# Fitting a minibinder to PtsN, step by step

A histidine on a β-strand sits among arginines and hydrophobic side chains at the site we are studying. The target is the PTS IIA-like nitrogen-regulatory protein PtsN from Rhodobacterales, and the binder is a helical design of 91 residues.

Target: MILKPEAVRVLSAASSKKRLFHELGGIAELAYGVKQSLAVDALQERESLGPTGVGNGVALPHARLEGLDQVVGALVLLEKPIDFDAVDRQPVDLAFALFAPSDAGVEHLKALALVSRTLRNPAICAKLRANTDPATLYTIVTETQAVQAA

Starting binder: DEEERAEEEFEEAMERWERFDEEIDDLSEKEIKELLKKLMDEVEDAYEIEIEEFENEDERTRLRILYVEVKEEYGAFFGEEKYEAYRWRRR

Predicted complex (target, then binder):
Amino acid sequence: MILKPEAVRVLSAASSKKRLFHELGGIAELAYGVKQSLAVDALQERESLGPTGVGNGVALPHARLEGLDQVVGALVLLEKPIDFDAVDRQPVDLAFALFAPSDAGVEHLKALALVSRTLRNPAICAKLRANTDPATLYTIVTETQAVQAA
Amino acid sequence: DEEERAEEEFEEAMERWERFDEEIDDLSEKEIKELLKKLMDEVEDAYEIEIEEFENEDERTRLRILYVEVKEEYGAFFGEEKYEAYRWRRR
Repeated sequence: MILKPEAVRVLSAASSKKRLFHELGGIAELAYGVKQSLAVDALQERESLGPTGVGNGVALPHARLEGLDQVVGALVLLEKPIDFDAVDRQPVDLAFALFAPSDAGVEHLKALALVSRTLRNPAICAKLRANTDPATLYTIVTETQAVQAA
Repeated sequence: DEEERAEEEFEEAMERWERFDEEIDDLSEKEIKELLKKLMDEVEDAYEIEIEEFENEDERTRLRILYVEVKEEYGAFFGEEKYEAYRWRRR
């Protein structure tokens, strides 16, 4: 899995799940060259099968996209937590999105499991939440070996 | 009693999933496929039956979290089309 520095953002104006998915699609377009509308549609389609809010303020939106040759990620810290229909009923302020090639199920699962293990760690989440500098967030995630740096 | 038995079954499912998650990098694709199918069935059964037997909201929340985690991993591996087919078969 690849995470580019430009795919790490701190957002102050994303006030809903729908807006967050649009921001994630824009990040995916900027960093990885996928079409924003296709990324947004894929995230929404996956979310329609059930919320990707996994608890403790964390969401793992994910989807398969055509045109990718690797699993790619985007990390967003929200300055104001949003309602996400998460299973523990807590609002979400950390989202790590994954976009995977359609034929990369093993790589997609391993990437999701790695990110999920990392963000289940309260100490890591506290470090992320304490920092509003995207470069610092990028370093925290890549040094914990949750992702390979691009 | 029934609640105590449900709690034991939940804890066993939790331990099995945690081991799968920790060892995933060492598993072959075939092993992942087989284990995910078993885990998905196990947590779906537990969610449908044991959620009603738990009176403690903390325990219900833990079961919901387990269910979501296994569902996320199942979907990531098999894809949305296969997950939709699985849901249909369980209806």

That histidine is target H62, and the binder's third helix runs past it. Every structure and outcome here is computed, and none has been checked by experiment. Each step makes substitutions in the parent, meaning the best binder so far.

## Step 1: E80N + R90P

Problem: Is it correct to say that E80N + R90P outperforms the parent in predicted binding?

Solution: Incorrect; it falls far short. In the parent, E80 on helix 4 rests against target R46 and L49, while loop residue R90 has no lasting contact. The variant cannot be placed reliably. Losing a negative charge near R46 may hurt, though the substitutions are not tested separately.

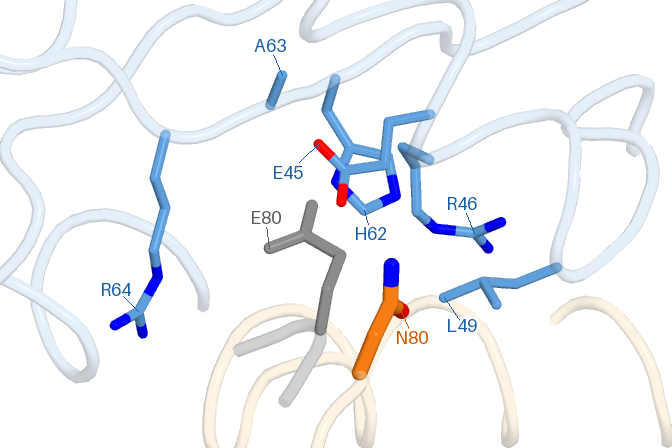
E80N on the parent's pose, with the old side chain gray, the new one orange, and target residues including R46 and L49 blue. Here and below, any dashes link polar atoms that lie close in one sampled model; a bond that most other predictions lack is treated as absent in the text.

## Step 2: R64K + V68L + E80S

Problem: R64K + V68L + E80S: keep or toss?

Solution: Toss; predicted binding worsens sharply, with no dependable pose. The parent's V68 nestles against target V54 and V87, where leucine may be too long. Serine shortens the binder's reach toward target R46 and L49, and lysine retains a positive charge that lay near target R89.

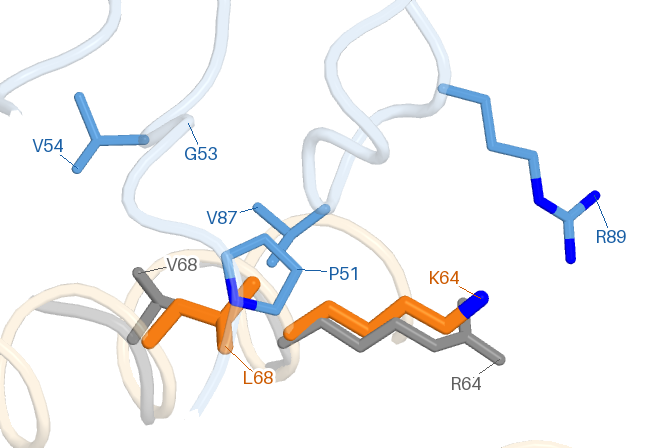
V68L and R64K on the parent's pose, with target V54, V87 and R89.

## Step 3: R64K + I65H + E72Q

Problem: Is predicted binding diminished by R64K + I65H + E72Q?

Solution: Yes, greatly, and the placement becomes uncertain. Binder E72 forms a salt bridge with target R46 and a hydrogen bond with target H62; neutral glutamine cannot keep the bridge. The other helix 3 substitutions, near target V87 and R89, may share the blame.

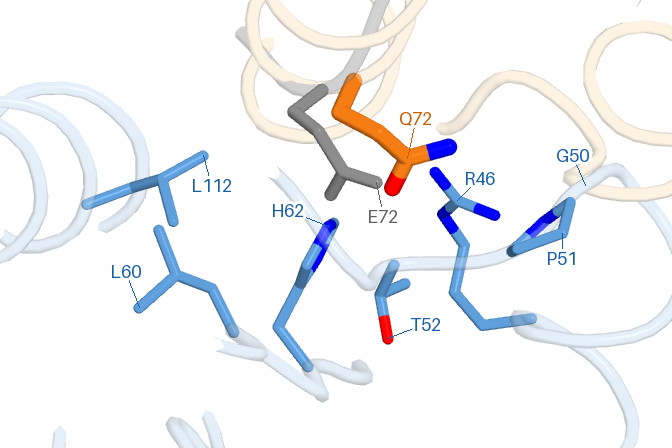
E72Q on the parent's pose, with target R46, T52 and H62.

## Step 4: K71H + R91N

Problem: Should K71H + R91N be considered a downgrade from the parent?

Solution: Yes, a large predicted downgrade, without a reliable pose. Binder K71 only grazes target L49 and G50, and the binder's terminal R91 has no regular partner. These contacts do not explain the loss.

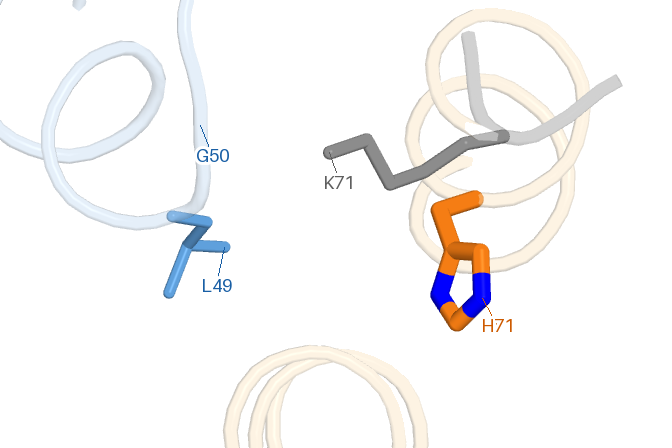
K71H on the parent's pose, with target L49 and G50.

## Step 5: E57H + V68I + F77L

Problem: True or false: E57H + V68I + F77L strengthens predicted binding.

Solution: False; it gets much weaker, and no clear pose emerges. Binder F77 covers target G105, V106 and L109, a surface that leucine may fill less well. V68I also adds bulk against target V54 and V87, whereas binder E57 has no stable contact to lose.

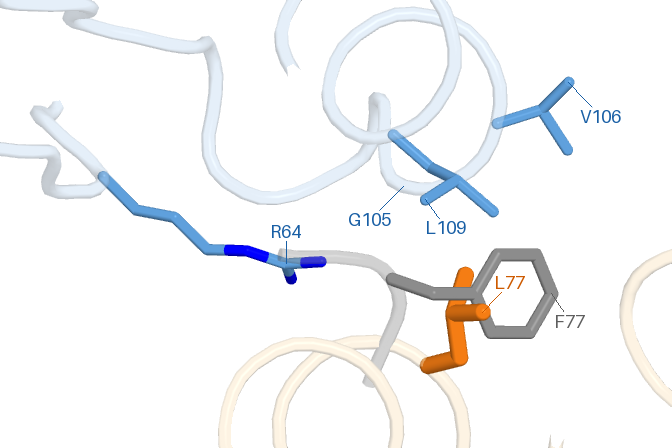
F77L on the parent's pose, with target G105, V106 and L109.

## Step 6: E69L + E73F + R90P

Problem: Does E69L + E73F + R90P outperform the parent in predicted binding?

Solution: It does, and it becomes the parent. On helix 3, L69 gives up glutamate's hydrogen bond to target S116 and salt bridge to R120, settling against target V54. F73 extends a contact with target L109 to L112 and A113. Hydrophobic side chains probably suit this patch better than carboxylates, which are costly to bury.

Binder P90 makes no steady contact, but nearby W88 now meets target P51 and V87.

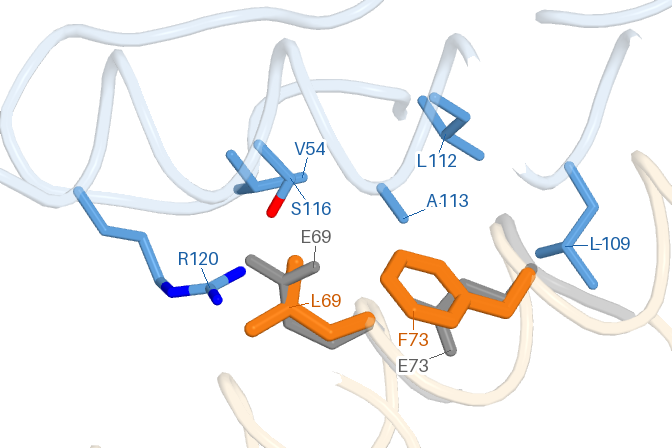
E73F and E69L with target V54, L109, L112 and A113.

## Step 7: E29D + A76Q

Problem: E29D + A76Q: keep or toss?

Solution: Toss; modelled binding is far worse and the pose is unresolved. Binder A76 lies against target H108, and its backbone hydrogen-bonds to target R64 and H108. Glutamine may crowd this close approach. On helix 2, E29D also shortens a side chain touching target V106.

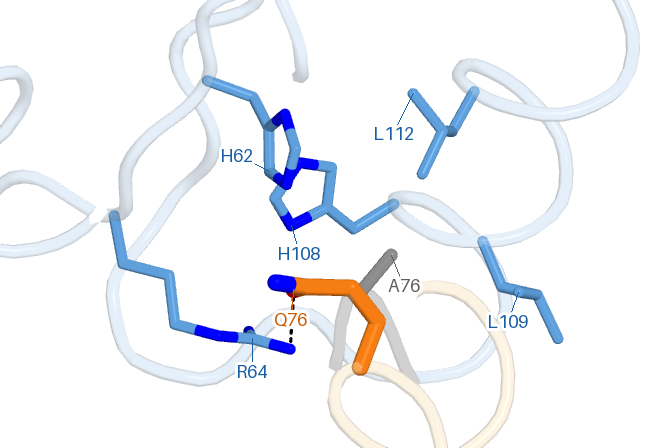
A76Q with target H62, R64 and H108.

## Step 8: L69N + A76D + Y86M

Problem: Does L69N + A76D + Y86M diminish predicted binding?

Solution: Yes, severely, leaving no trustworthy pose. Each substitution has a plausible cost. L69N puts a polar group by target V54, A76D adds bulk and charge by target H108, and Y86M removes a tyrosine that hydrogen-bonds to target R46 and leans on L49.

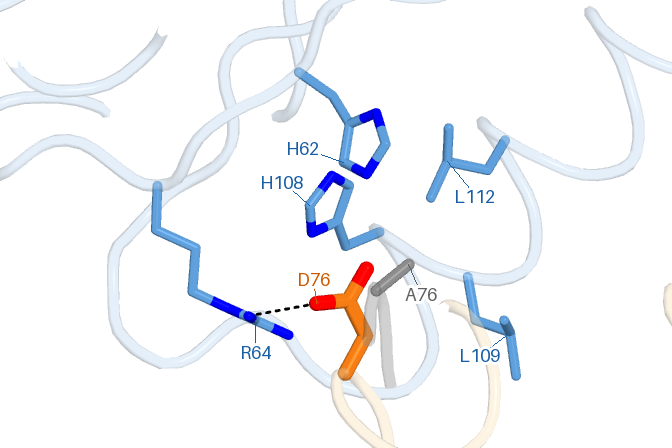
A76D with target H62, H108 and L112.

## Step 9: W17E + V68M

Problem: Would you call W17E + V68M a downgrade?

Solution: Yes, a steep predicted downgrade, with uncertain placement. W17 on helix 1 touches target R120 in the starting design but has no firm contact in this parent. Suspicion therefore falls on methionine, which, like leucine and isoleucine, may overfill the space beside target V54 and V87.

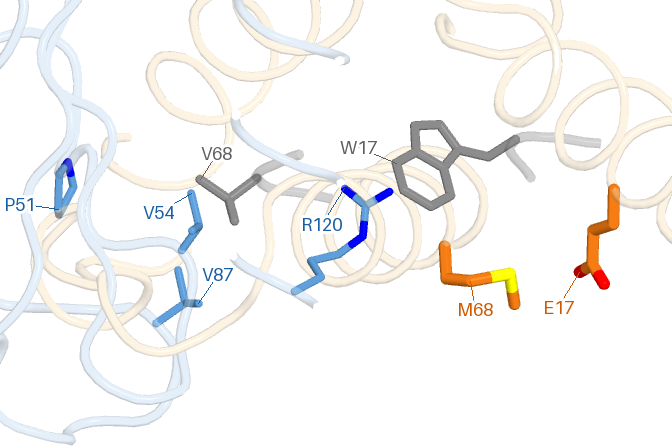
V68M and W17E on the parent's pose, with target V54, V87 and R120.

## Step 10: R64H + G79S

Problem: True or false: R64H + G79S strengthens modelled binding.

Solution: False; it becomes far weaker. Binder H64 rests on target V87, which the arginine only brushed, and the binder's loop residue 79 skims target R64 both before and after. Such small contact changes leave the result unexplained.

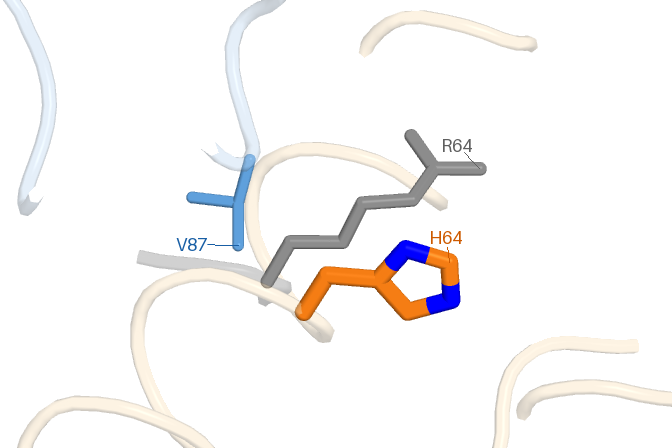
R64H with target V87.

## Step 11: D21Q + R64I + F77Q

Problem: Is it correct to expect D21Q + R64I + F77Q to outperform the parent?

Solution: Incorrect; it is predicted to do far worse and finds no convincing pose. D21 on helix 1 forms salt bridges with target R117 and R120, which glutamine cannot replace. F77Q removes the ring covering target V106 and L109. Either loss could matter more than R64I, at a position that scarcely reaches target V87.

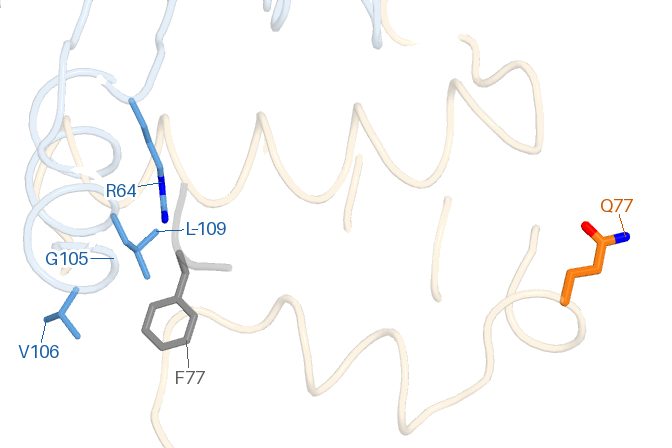
F77Q on the parent's pose, with target G105, V106 and L109.

## Step 12: F20L + E72K + E80N

Problem: F20L + E72K + E80N: keep or toss?

Solution: Toss; computed binding drops a long way. Binder K72 puts a positive charge beside target R46, probably turning attraction into repulsion. Binder N80 lets go of target R46 and L49, and F20L loses a faint touch on target L109. Backbone hydrogen bonds from binder A76 to target H108 and binder F77 to target R64 also disappear.

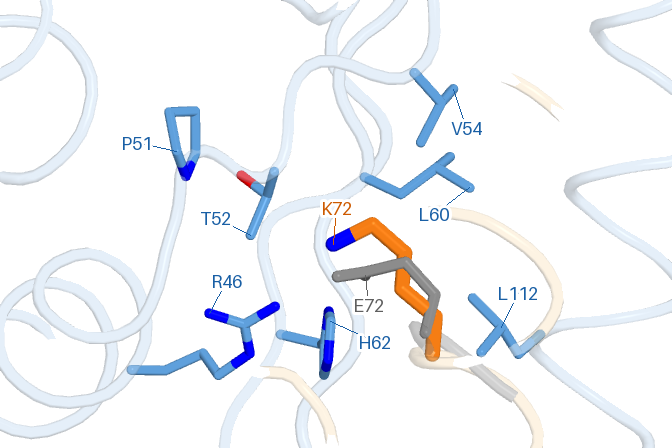
E72K with target R46, T52, V54 and H62.

## Step 13: I24L + G75S

Problem: Is predicted binding diminished by I24L + G75S?

Solution: No, it is enhanced, and both substitutions carry forward. L24 on helix 1 keeps target L109 and trades A113 for K110. On helix 3, where glycine barely reached target R64, S75 sits against target R46 and hydrogen-bonds to it and H62. Binder W88 also gains a backbone hydrogen bond with target L49. A closer fit at either substituted position could explain the gain.

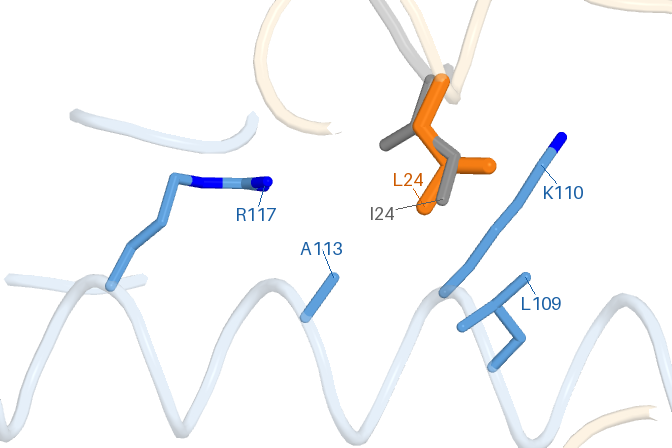
I24L with target L109, K110 and A113.

## Step 14: D21N + L69F + K71L

Problem: Should D21N + L69F + K71L count as a downgrade?

Solution: Yes, predicted binding is worse. Binder N21 hydrogen-bonds to target R117 but loses the salt bridges to R117 and R120. Binder E18 picks up R120, and binder F69 reaches beyond target V54 to S116 and R120, apparently without compensating. Binder L71 stays peripheral, while W88 loses its backbone bond to target L49.

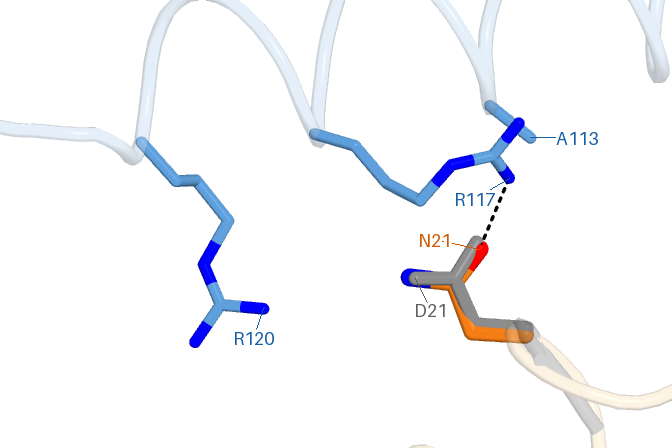
D21N with target A113, R117 and R120.

## Step 15: K71Q + A76I + E80I

Problem: True or false: K71Q + A76I + E80I strengthens predicted binding.

Solution: False; it weakens greatly, and the binder shifts. Its I76 meets target H62, whereas alanine lay against H108 and L112, suggesting that the branched side chain does not fit the old spot. Binder I80 loses target R46 and only skims L49, and binder Q71 has no consistent partner.

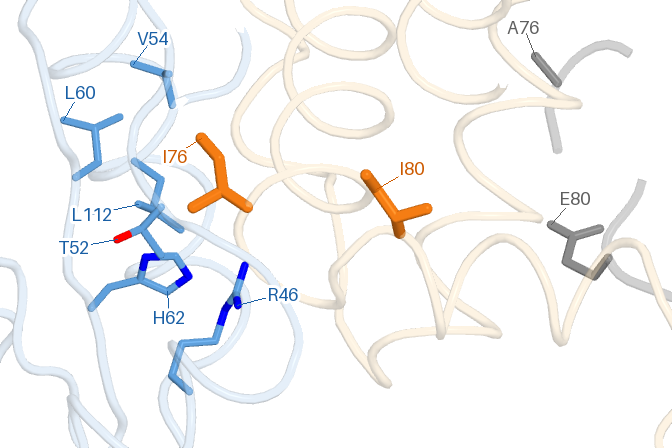
A76I and E80I with target R46, H62 and L112, the parent overlaid on the variant's pose.

## Step 16: F20Y + E57Q + E72H

Problem: Is F20Y + E57Q + E72H expected to outperform the parent?

Solution: No; its predicted binding is far poorer, with no settled pose. E72H replaces the carboxylate paired with target R46 by a ring that may crowd target T52 and H62. F20Y adds a hydroxyl near target L109, and E57Q alters a marginal contact with target R89.

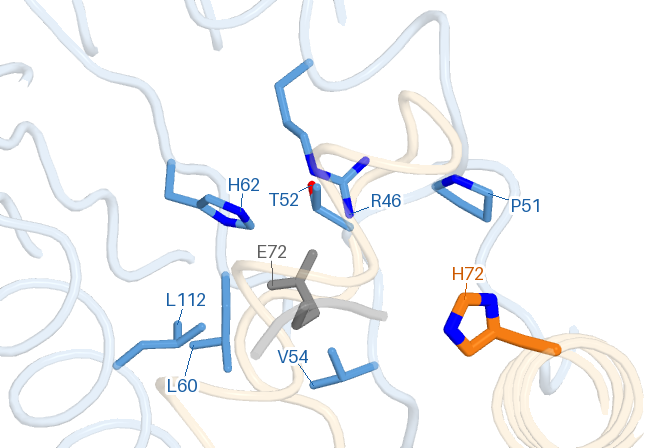
E72H on the parent's pose, with target R46, T52 and H62.

## Step 17: K71H + E72G + Y83A

Problem: K71H + E72G + Y83A: keep or toss?

Solution: Keep; predicted binding improves. Binder G72 gives up the salt bridge to target R46 and hydrogen-bonds to target H62 through its backbone. Binder H71 settles on target L49 as Y83A largely withdraws from it. Binder E80 gains a hydrogen bond to the backbone of target R64, although binder S75 loses its hydrogen bonds.

Glycine may allow a close approach that glutamine, lysine and histidine do not. No substitution can take sole credit, and K71H also appears in the losing variant of step 4.

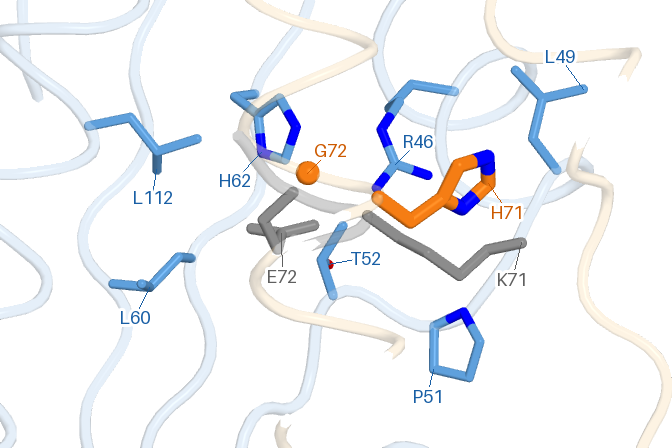
E72G and K71H with target R46, L49 and H62.

## The resulting design

The step 17 variant is the best overall, with a confidently modelled interface and far better predicted binding than the start. It carries I24L + E69L + K71H + E72G + E73F + G75S + Y83A + R90P.

Final binder: DEEERAEEEFEEAMERWERFDEELDDLSEKEIKELLKKLMDEVEDAYEIEIEEFENEDERTRLRILYVLVHGFYSAFFGEEKAEAYRWRPR

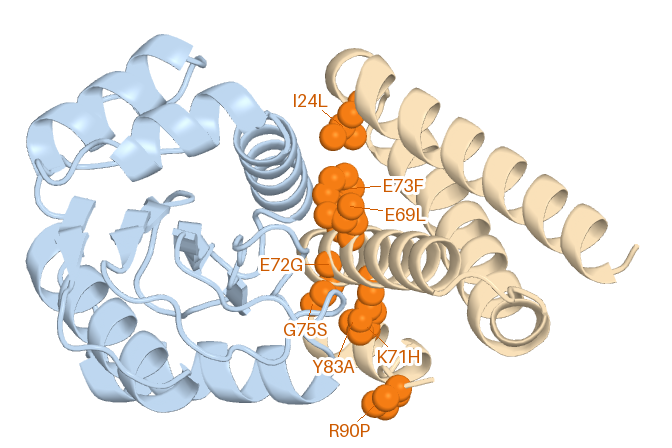
The final complex, with the target pale blue, the binder pale orange, and side chains that differ from the start as orange spheres.

## What PtsN wants from a binder

Because substitutions come in groups, preferences at single positions are inferences. The predictions favor a hydrophobic face on binder helix 3: V68 against target P51 and V87, L69 against target V54, and F73 and F77 around target L109. Beside target H62, R46 and H108, they favor the small binder residues G72, S75 and A76.

Around this core, they favor acidic side chains near arginines: binder D21 by target R117 and R120, and binder E80 by target R46 and R64. Binder L24 adds packing at target L109 and K110, while binder H71 and W88 cover the stretch from target L49 to P51.

The predictions argue against enlarging binder V68 or A76, removing the ring of F77, neutralizing D21 or E80, or placing a positive charge at binder position 72, next to target R46.